# Nanobody binding to a Catenovulum sediminis chorismate--pyruvate lyase family protein

Target sequence: MTFPVGDSANWQPKIDAPEIVLDWLLDPASLTAKLKSMYCNFSVQVLGQCWLTDHNKITNSVFSCSEYLVREVLLICNQQAMVYAHTCIPKTSLTQENLFLTELGTQPLGEALFARPDMRRTNIELAIIPDTSRIYKFASQLSSEGNLQSKQLYGRRSIFELNQSPLSVAEIFLPTSPLYNR

Starting nanobody, numbered sequentially along the chain: QVQLVESGGGLVQAGGSLRLSCAASGRDFSNDVMAWFRQAPGKEREFVAAVLGEDLTVYADSVKGRFTISRDNAKNTVFLQMNSLKPEDTAVYYCAAVGVFDRIRDRDEYDYWGQGTQVTVSS

Modelled complex:
Amino acid sequence: MTFPVGDSANWQPKIDAPEIVLDWLLDPASLTAKLKSMYCNFSVQVLGQCWLTDHNKITNSVFSCSEYLVREVLLICNQQAMVYAHTCIPKTSLTQENLFLTELGTQPLGEALFARPDMRRTNIELAIIPDTSRIYKFASQLSSEGNLQSKQLYGRRSIFELNQSPLSVAEIFLPTSPLYNR
Amino acid sequence: QVQLVESGGGLVQAGGSLRLSCAASGRDFSNDVMAWFRQAPGKEREFVAAVLGEDLTVYADSVKGRFTISRDNAKNTVFLQMNSLKPEDTAVYYCAAVGVFDRIRDRDEYDYWGQGTQVTVSS
Repeated sequence: MTFPVGDSANWQPKIDAPEIVLDWLLDPASLTAKLKSMYCNFSVQVLGQCWLTDHNKITNSVFSCSEYLVREVLLICNQQAMVYAHTCIPKTSLTQENLFLTELGTQPLGEALFARPDMRRTNIELAIIPDTSRIYKFASQLSSEGNLQSKQLYGRRSIFELNQSPLSVAEIFLPTSPLYNR
Repeated sequence: QVQLVESGGGLVQAGGSLRLSCAASGRDFSNDVMAWFRQAPGKEREFVAAVLGEDLTVYADSVKGRFTISRDNAKNTVFLQMNSLKPEDTAVYYCAAVGVFDRIRDRDEYDYWGQGTQVTVSS
């Protein structure tokens, strides 16, 4: 599975999931900061970043804009991929003040967002990731066995605003994530 | 075969204007970032301007307000309108393109390059 993987899932305000999972998904703090506090080594592996026009089924449909900047990364903790993240930024949100989003490199997006005093998170949606989805198939390819044996995966999708300019961030917790541990 | 071919360079007096063109062929560039870089003698190739999609533009601080990048996706052509030219703008100007990138201003991100066109600004 090659870039872009996408953020396609049945995003809902609520899902039926264990309390420990919901505590992770609904935590309002920066996920980047949380992972950095838990692990000695944190890094970002960029899977890709590109401009997309009115493409359809792999792009985020939350926004009514026809052109998007898409960025996909893995959050790596102690050399293990913990989170797959998909960011979608409408063209109209790439104002002069937000052009730094085209220059992130390996900088964690959460670090850049939470450093902005004008940032707000305006919505969080949750999903159980279908095993038929592109995301689940991608997560399976990251497994050493090439499958997840029907393990259930979870994700969240946040809407952030920078100077009233929205962007979406979907974060899917991969099997190595601590929310799957007891 | 992918090609980027620059044209429109030349000699101009300070305060003058030039318009550079870059003809792209060999694939669909409509979703690519198209950019101009320049290299003065003895210096590293440096970012000048980029356009994402149809009209989202990014400029180096040294050219902002003087240069305008634009593109015509129907003709796979990118332009750089250079006004109020200064002797320090003297360089070989290169057209470049990339689909997947981390940092739009980083020359190492770009997959396709033209051969360059000389711009010389005399005092």

All structures and binding effects described here are computed, and none has been measured.

## CDR3 and the target's Gln49 strand

With tyrosine in place of Val58 and methionine in place of Phe101, the nanobody is predicted to bind far more weakly. In the starting design, Val58 in CDR2 rests on target Leu99, while Phe101 in CDR3 pairs its backbone with target Gln49 and packs against Gln49 and Leu69. The variant has no reliable pose, so either mutation could be responsible.

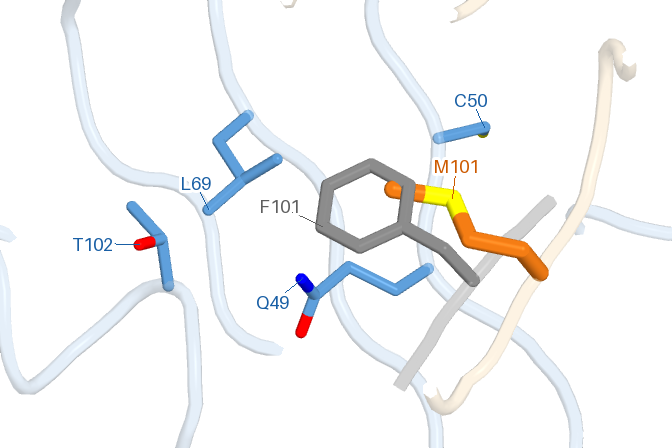
Methionine in place of Phe101 near target Gln49, Cys50, Leu69 and Thr102, with the old side chain gray, the new one orange and target residues blue. Each close-up shows one of several predicted models, with close polar atoms joined by dashes; the description keeps to bonds found in a majority of the models.

Arginine in place of Gly99 and asparagine in place of Val100 make predicted binding stronger. Arg99, like the glycine, only grazes target Gln49, Cys50 and Trp51. Asn100 gives up valine's contact with target Phe3, stays against Gly48 and adds a hydrogen bond to the Gln49 backbone. A polar side chain may suit this exposed strand edge. Both mutations enter the parent sequence, the best design so far, on which each new variant is built and against which it is judged.

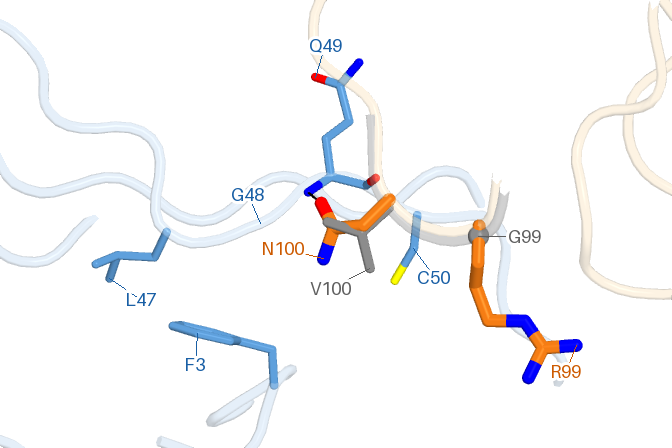
Arginine in place of Gly99 and asparagine in place of Val100, beside target Phe3, Gly48, Gln49 and Cys50.

Glycine in place of Asn100, with leucine in place of Arg103, is predicted to be very damaging. No dependable pose emerges. Glycine cannot make asparagine's side-chain bond to target Gln49, and leucine removes a positive charge that lay against target Glu103 and Gly105.

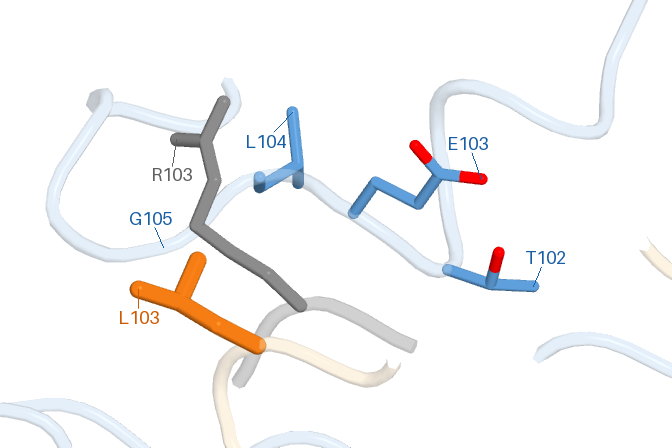
Leucine in place of Arg103, near target Thr102, Glu103, Leu104 and Gly105.

## CDR2 around target Trp51 and Glu67

Given methionine in place of Leu52 and valine in place of Glu54, the modelled interface deteriorates. Met52 keeps leucine's contact with target Trp51 and also reaches Thr102. Val54 removes a negative charge from beside target Glu67, which it scarcely contacts. Both changes look helpful, so the contacts do not explain the loss.

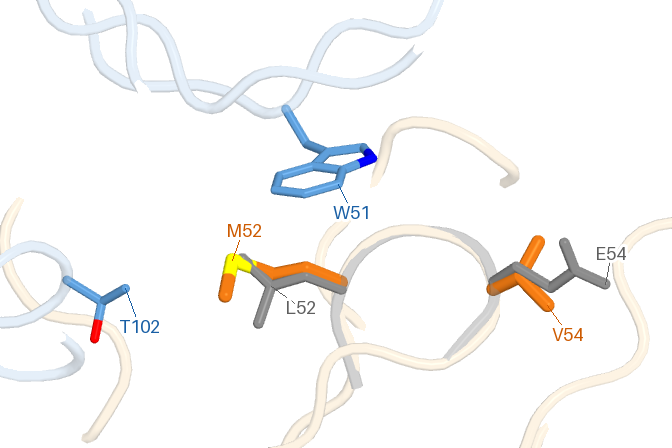
Methionine in place of Leu52 and valine in place of Glu54, with target Trp51 and Thr102.

Tyrosine in place of Leu52, again with valine in place of Glu54, is predicted to bind much worse. This variant has no reliable pose. It differs from the previous one only at position 52, so in this background tyrosine seems a poorer neighbor for target Trp51 than methionine.

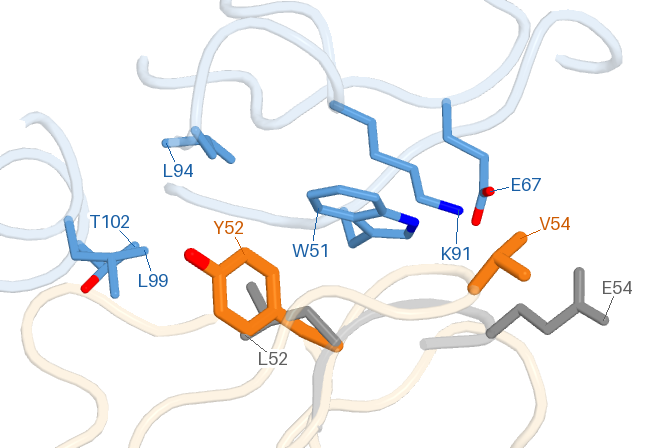
Tyrosine in place of Leu52 and valine in place of Glu54, laid onto the earlier design's pose near target Trp51, Glu67, Leu99 and Thr102.

The modelled interface improves with phenylalanine in place of Leu52 and threonine in place of Val58. Phe52 packs against both Trp51 and Thr102 of the target, while Thr58 makes only slight contact with target Leu99. Binder Asp55 now sits near the like-charged target Glu67. A nonpolar ring spanning two residues plausibly helps, though its effect is not isolated. Both mutations join the parent sequence.

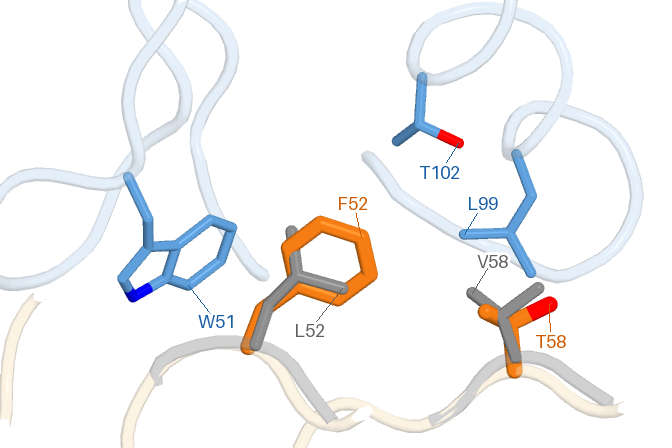
Phenylalanine in place of Leu52 and threonine in place of Val58, with target Trp51, Leu99 and Thr102.

## The target's helix end and Gly105 loop

With lysine in place of Asp102 and valine in place of Ile104, the nanobody is predicted to bind far more tightly. Lys102 keeps aspartate's packing on target Val46 and backbone pairing with Gly105. It loses a backbone hydrogen bond to Gln49 but adds packing on Gly105. Val104 retains isoleucine's packing and backbone pairing with target Thr102, and its backbone gains a bond to Glu103.

Elsewhere, binder Asn31 and Arg99 gain hydrogen bonds to the backbones of target Thr53 and Trp51, respectively, while binder Arg105 loses its salt bridge with target Glu103. These scattered changes suggest that the nanobody settles into a better fit. Both mutations are carried into the parent sequence.

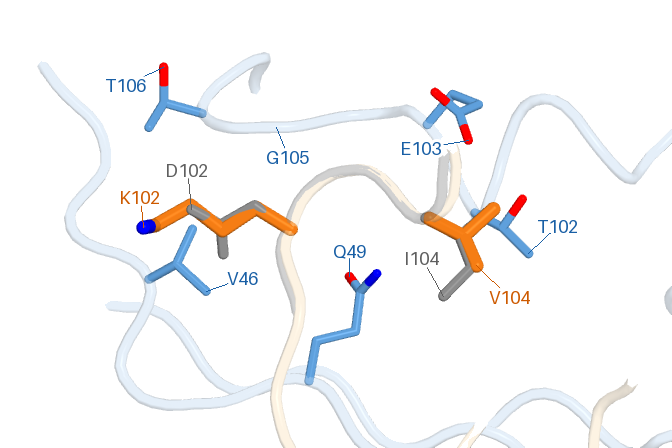
Lysine in place of Asp102 and valine in place of Ile104, among target Val46, Gln49, Thr102, Glu103 and Gly105.

Predicted binding is much weaker with isoleucine in place of Thr58 and methionine in place of Arg105. Ile58 packs more fully than threonine, reaching target Leu99 and Thr102, and Met105 preserves arginine's packing and backbone bond with target Glu103. However, binder Glu54 loses its backbone bond to target Glu67, and binder Arg99 leaves target Cys50. Removing a positive charge beside the glutamate may matter even without a salt bridge.

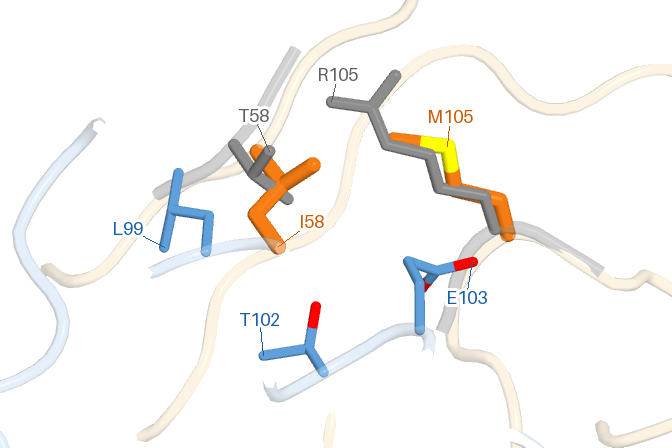
Isoleucine in place of Thr58 and methionine in place of Arg105, with target Leu99, Thr102 and Glu103.

## Contacts across CDR2 and CDR3

Proline in place of Glu54 and serine in place of Phe101 leave the nanobody predicted to bind far worse. The model finds no convincing pose. Proline constrains a backbone that was bonded to target Glu67, and serine is probably too small to fill the ring's space among target Gln49, Leu69 and Thr102.

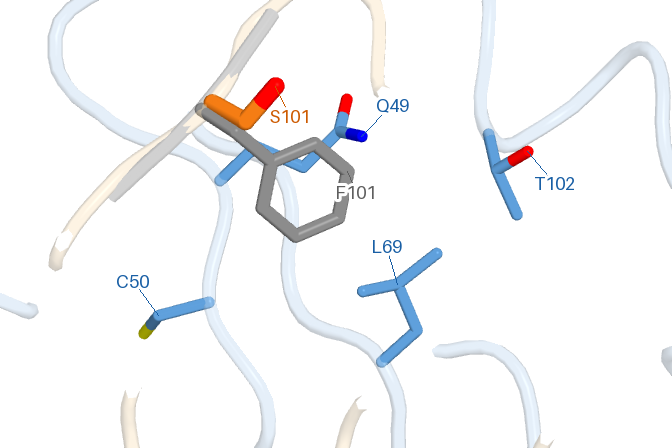
Serine in place of Phe101, near target Gln49, Cys50, Leu69 and Thr102.

The modelled interface deteriorates sharply with isoleucine in place of Asp55 and lysine in place of Arg103. Ile55 escapes the like charge of target Glu67 but forfeits a salt bridge with Lys91. Lys103 still lies along target Glu103, Leu104 and Gly105, without arginine's hydrogen bond to the Glu103 backbone. Binder Arg99 also loses its contacts with target Cys50 and Trp51. The lost polar interactions probably outweigh the relief from repulsion.

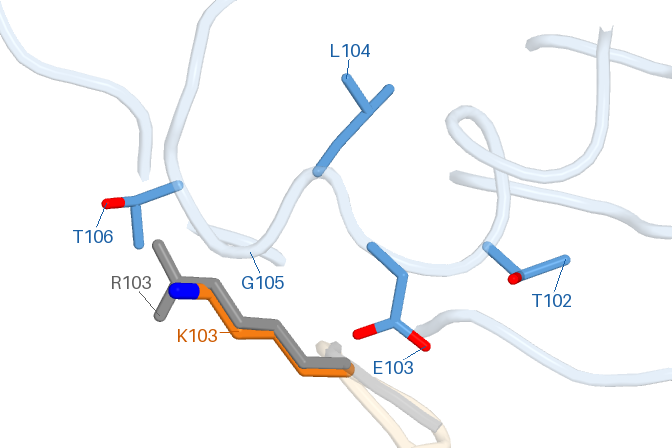
Lysine in place of Arg103, beside target Glu103, Leu104 and Gly105.

A variant with glycine in place of Arg103 and valine in place of Arg105 is predicted to bind much more weakly. It cannot be placed with confidence. Both arginines lay against target Glu103, so this acidic site probably misses their reach and charge.

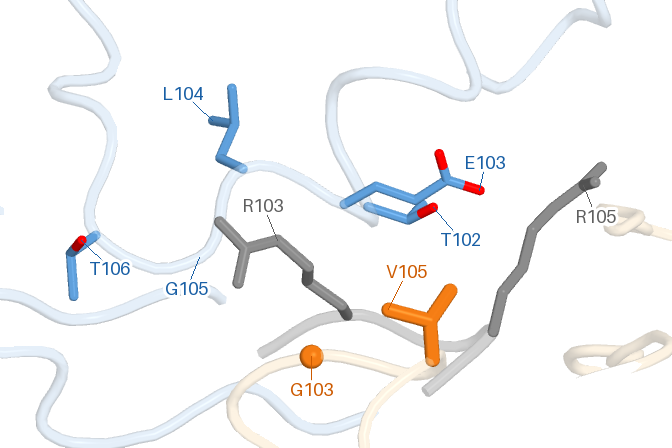
Glycine in place of Arg103 and valine in place of Arg105, near target Thr102, Glu103, Leu104 and Gly105.

Glutamine in place of Phe52 and aspartate in place of Leu56 are together predicted to be highly damaging. Again the pose is uncertain. The parent's two side chains flank target Trp51, with Phe52 also reaching Thr102 and Leu56 reaching Leu94. Polar or charged groups are likely costly to bury on this largely nonpolar patch.

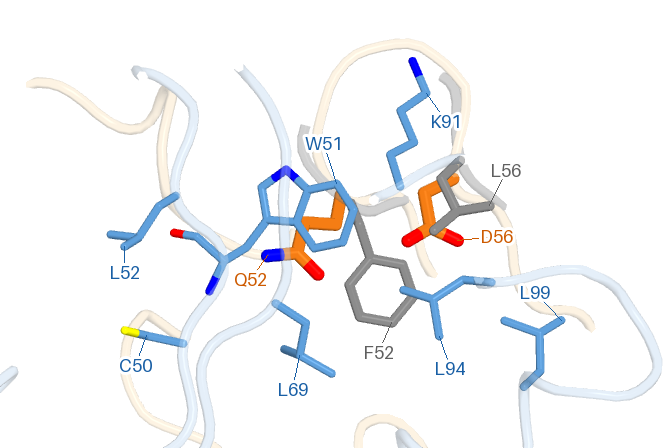
Glutamine in place of Phe52 and aspartate in place of Leu56, laid onto the earlier design's pose near target Trp51, Leu94 and Leu99.

## CDR3 between target Gln49 and Gly105

Glutamate in place of Asn100, paired with glutamine in place of Arg103, makes predicted binding far weaker. Glu100 packs on target Phe3 and Gly48 but lacks asparagine's bond to the Gln49 backbone. Gln103 keeps the bond to the target Glu103 backbone but loses arginine's packing from Glu103 to Gly105. Binder Asn31 and Arg99 lose their backbone-directed bonds to the target, and new contacts from binder Thr58, Lys102 and Val104 apparently do not compensate.

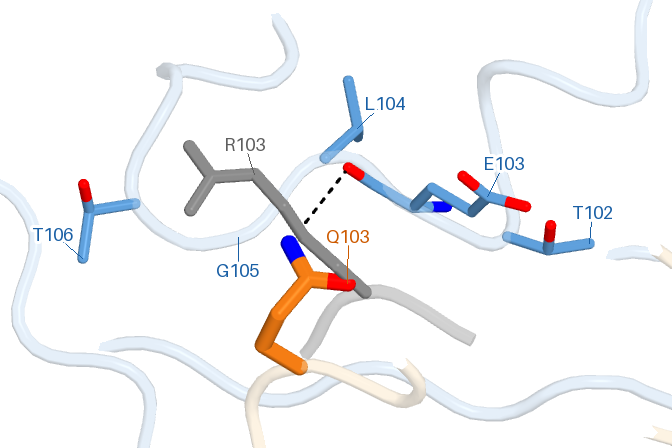
Glutamine in place of Arg103, beside target Glu103, Leu104 and Gly105.

The nanobody is predicted to bind worse with alanine in place of Asn100 and serine in place of Lys102. Ala100 only brushes target Gln49 and Cys50, without asparagine's hydrogen bond. Ser102 pairs its backbone with target Leu104 as well as Gly105, but no longer reaches Val46. Binder Asn31, Glu54 and Arg99 each lose a contact too. The shorter side chains may hold the loop less securely.

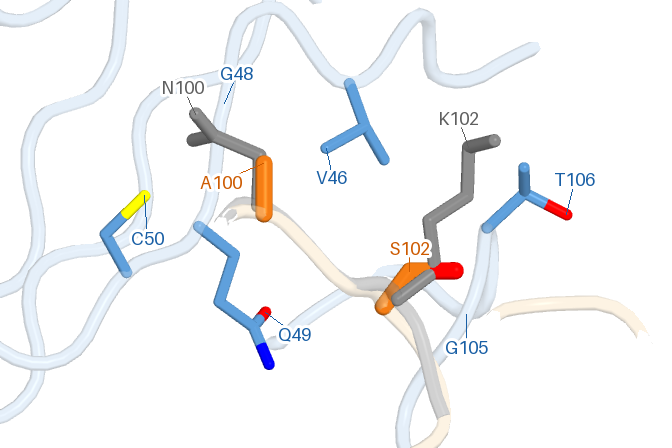
Alanine in place of Asn100 and serine in place of Lys102, with target Val46, Gln49, Cys50 and Gly105.

With tyrosine in place of Phe52 and tryptophan in place of Phe101, the modelled interface deteriorates greatly. Tyr52 stays on target Trp51. Trp101 keeps the contacts with target Gln49 and Leu69 and adds Cys50 and Trp51. However, neither ring now packs on target Thr102, and binder Asn31 and Arg99 lose their bonds to the target backbone. The larger rings may shift the nanobody out of its fit.

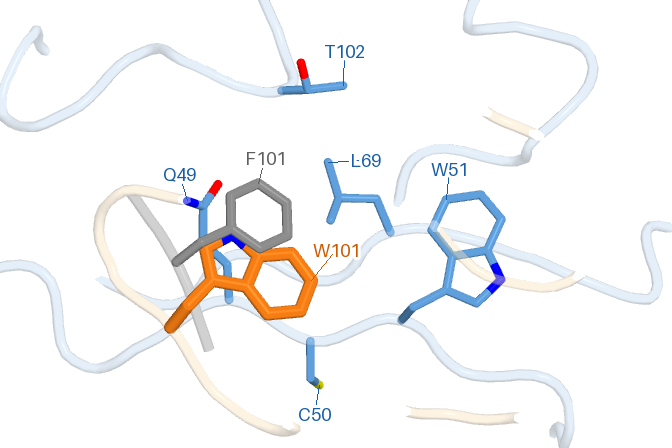
Tryptophan in place of Phe101, among target Gln49, Cys50, Trp51, Leu69 and Thr102.

Tryptophan in place of Phe101, combined with lysine in place of Arg103, is predicted to bind far more weakly. Trp101 again gains target Cys50 at the expense of Thr102. Lys103 touches only target Gly105, losing arginine's hydrogen bond and its packing on Glu103 and Leu104. Aromatic character and positive charge are both preserved, which suggests that exact shape matters at one or both positions.

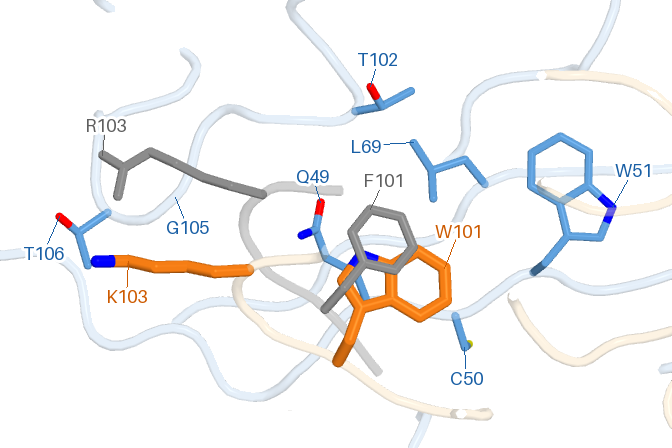
Tryptophan in place of Phe101 and lysine in place of Arg103, with target Gln49, Cys50, Leu69, Thr102 and Gly105.

## The whole interface

The best design carries Phe52, Thr58, Arg99, Asn100, Lys102 and Val104. It is predicted to bind far better than the starting nanobody, with a confidently modelled interface.

Final sequence: QVQLVESGGGLVQAGGSLRLSCAASGRDFSNDVMAWFRQAPGKEREFVAAVFGEDLTTYADSVKGRFTISRDNAKNTVFLQMNSLKPEDTAVYYCAAVRNFKRVRDRDEYDYWGQGTQVTVSS

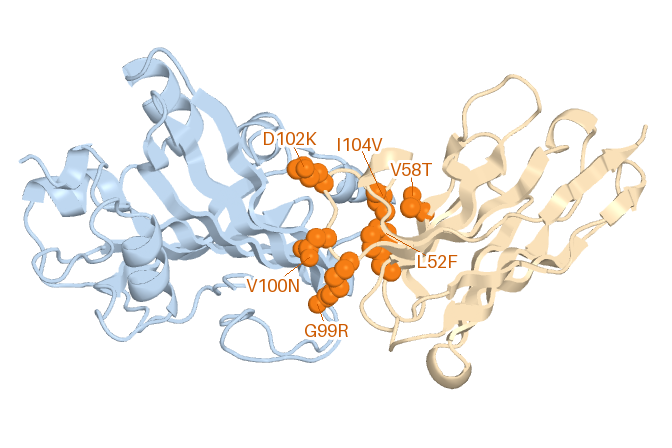
The final complex, with the target pale blue, the binder pale orange and side chains that differ from the start shown as orange spheres.

Because mutations came in pairs, preferences at single positions are inferences. The predictions favor a CDR3 that hydrogen-bonds to the target's backbone on two sides. On one, binder Arg99, Asn100 and Phe101 follow the strand from target Gln49 to Trp51, with a neutral amide at 100 and a phenyl ring at 101. On the other, binder Lys102, Arg103, Val104 and Arg105 follow target Thr102 to Gly105. This side seems to suit long basic side chains, particularly arginine at 103, and a compact nonpolar one at 104.

In CDR2, the predictions favor nonpolar Phe52 and Leu56 around target Trp51, a small residue at 58, Glu54 with its backbone bonded to target Glu67, and Asp55 paired with target Lys91. They argue against tyrosine or glutamine at 52, charge at 56, replacing Phe101 or either arginine beside target Glu103, and adding packing at the expense of existing hydrogen bonds.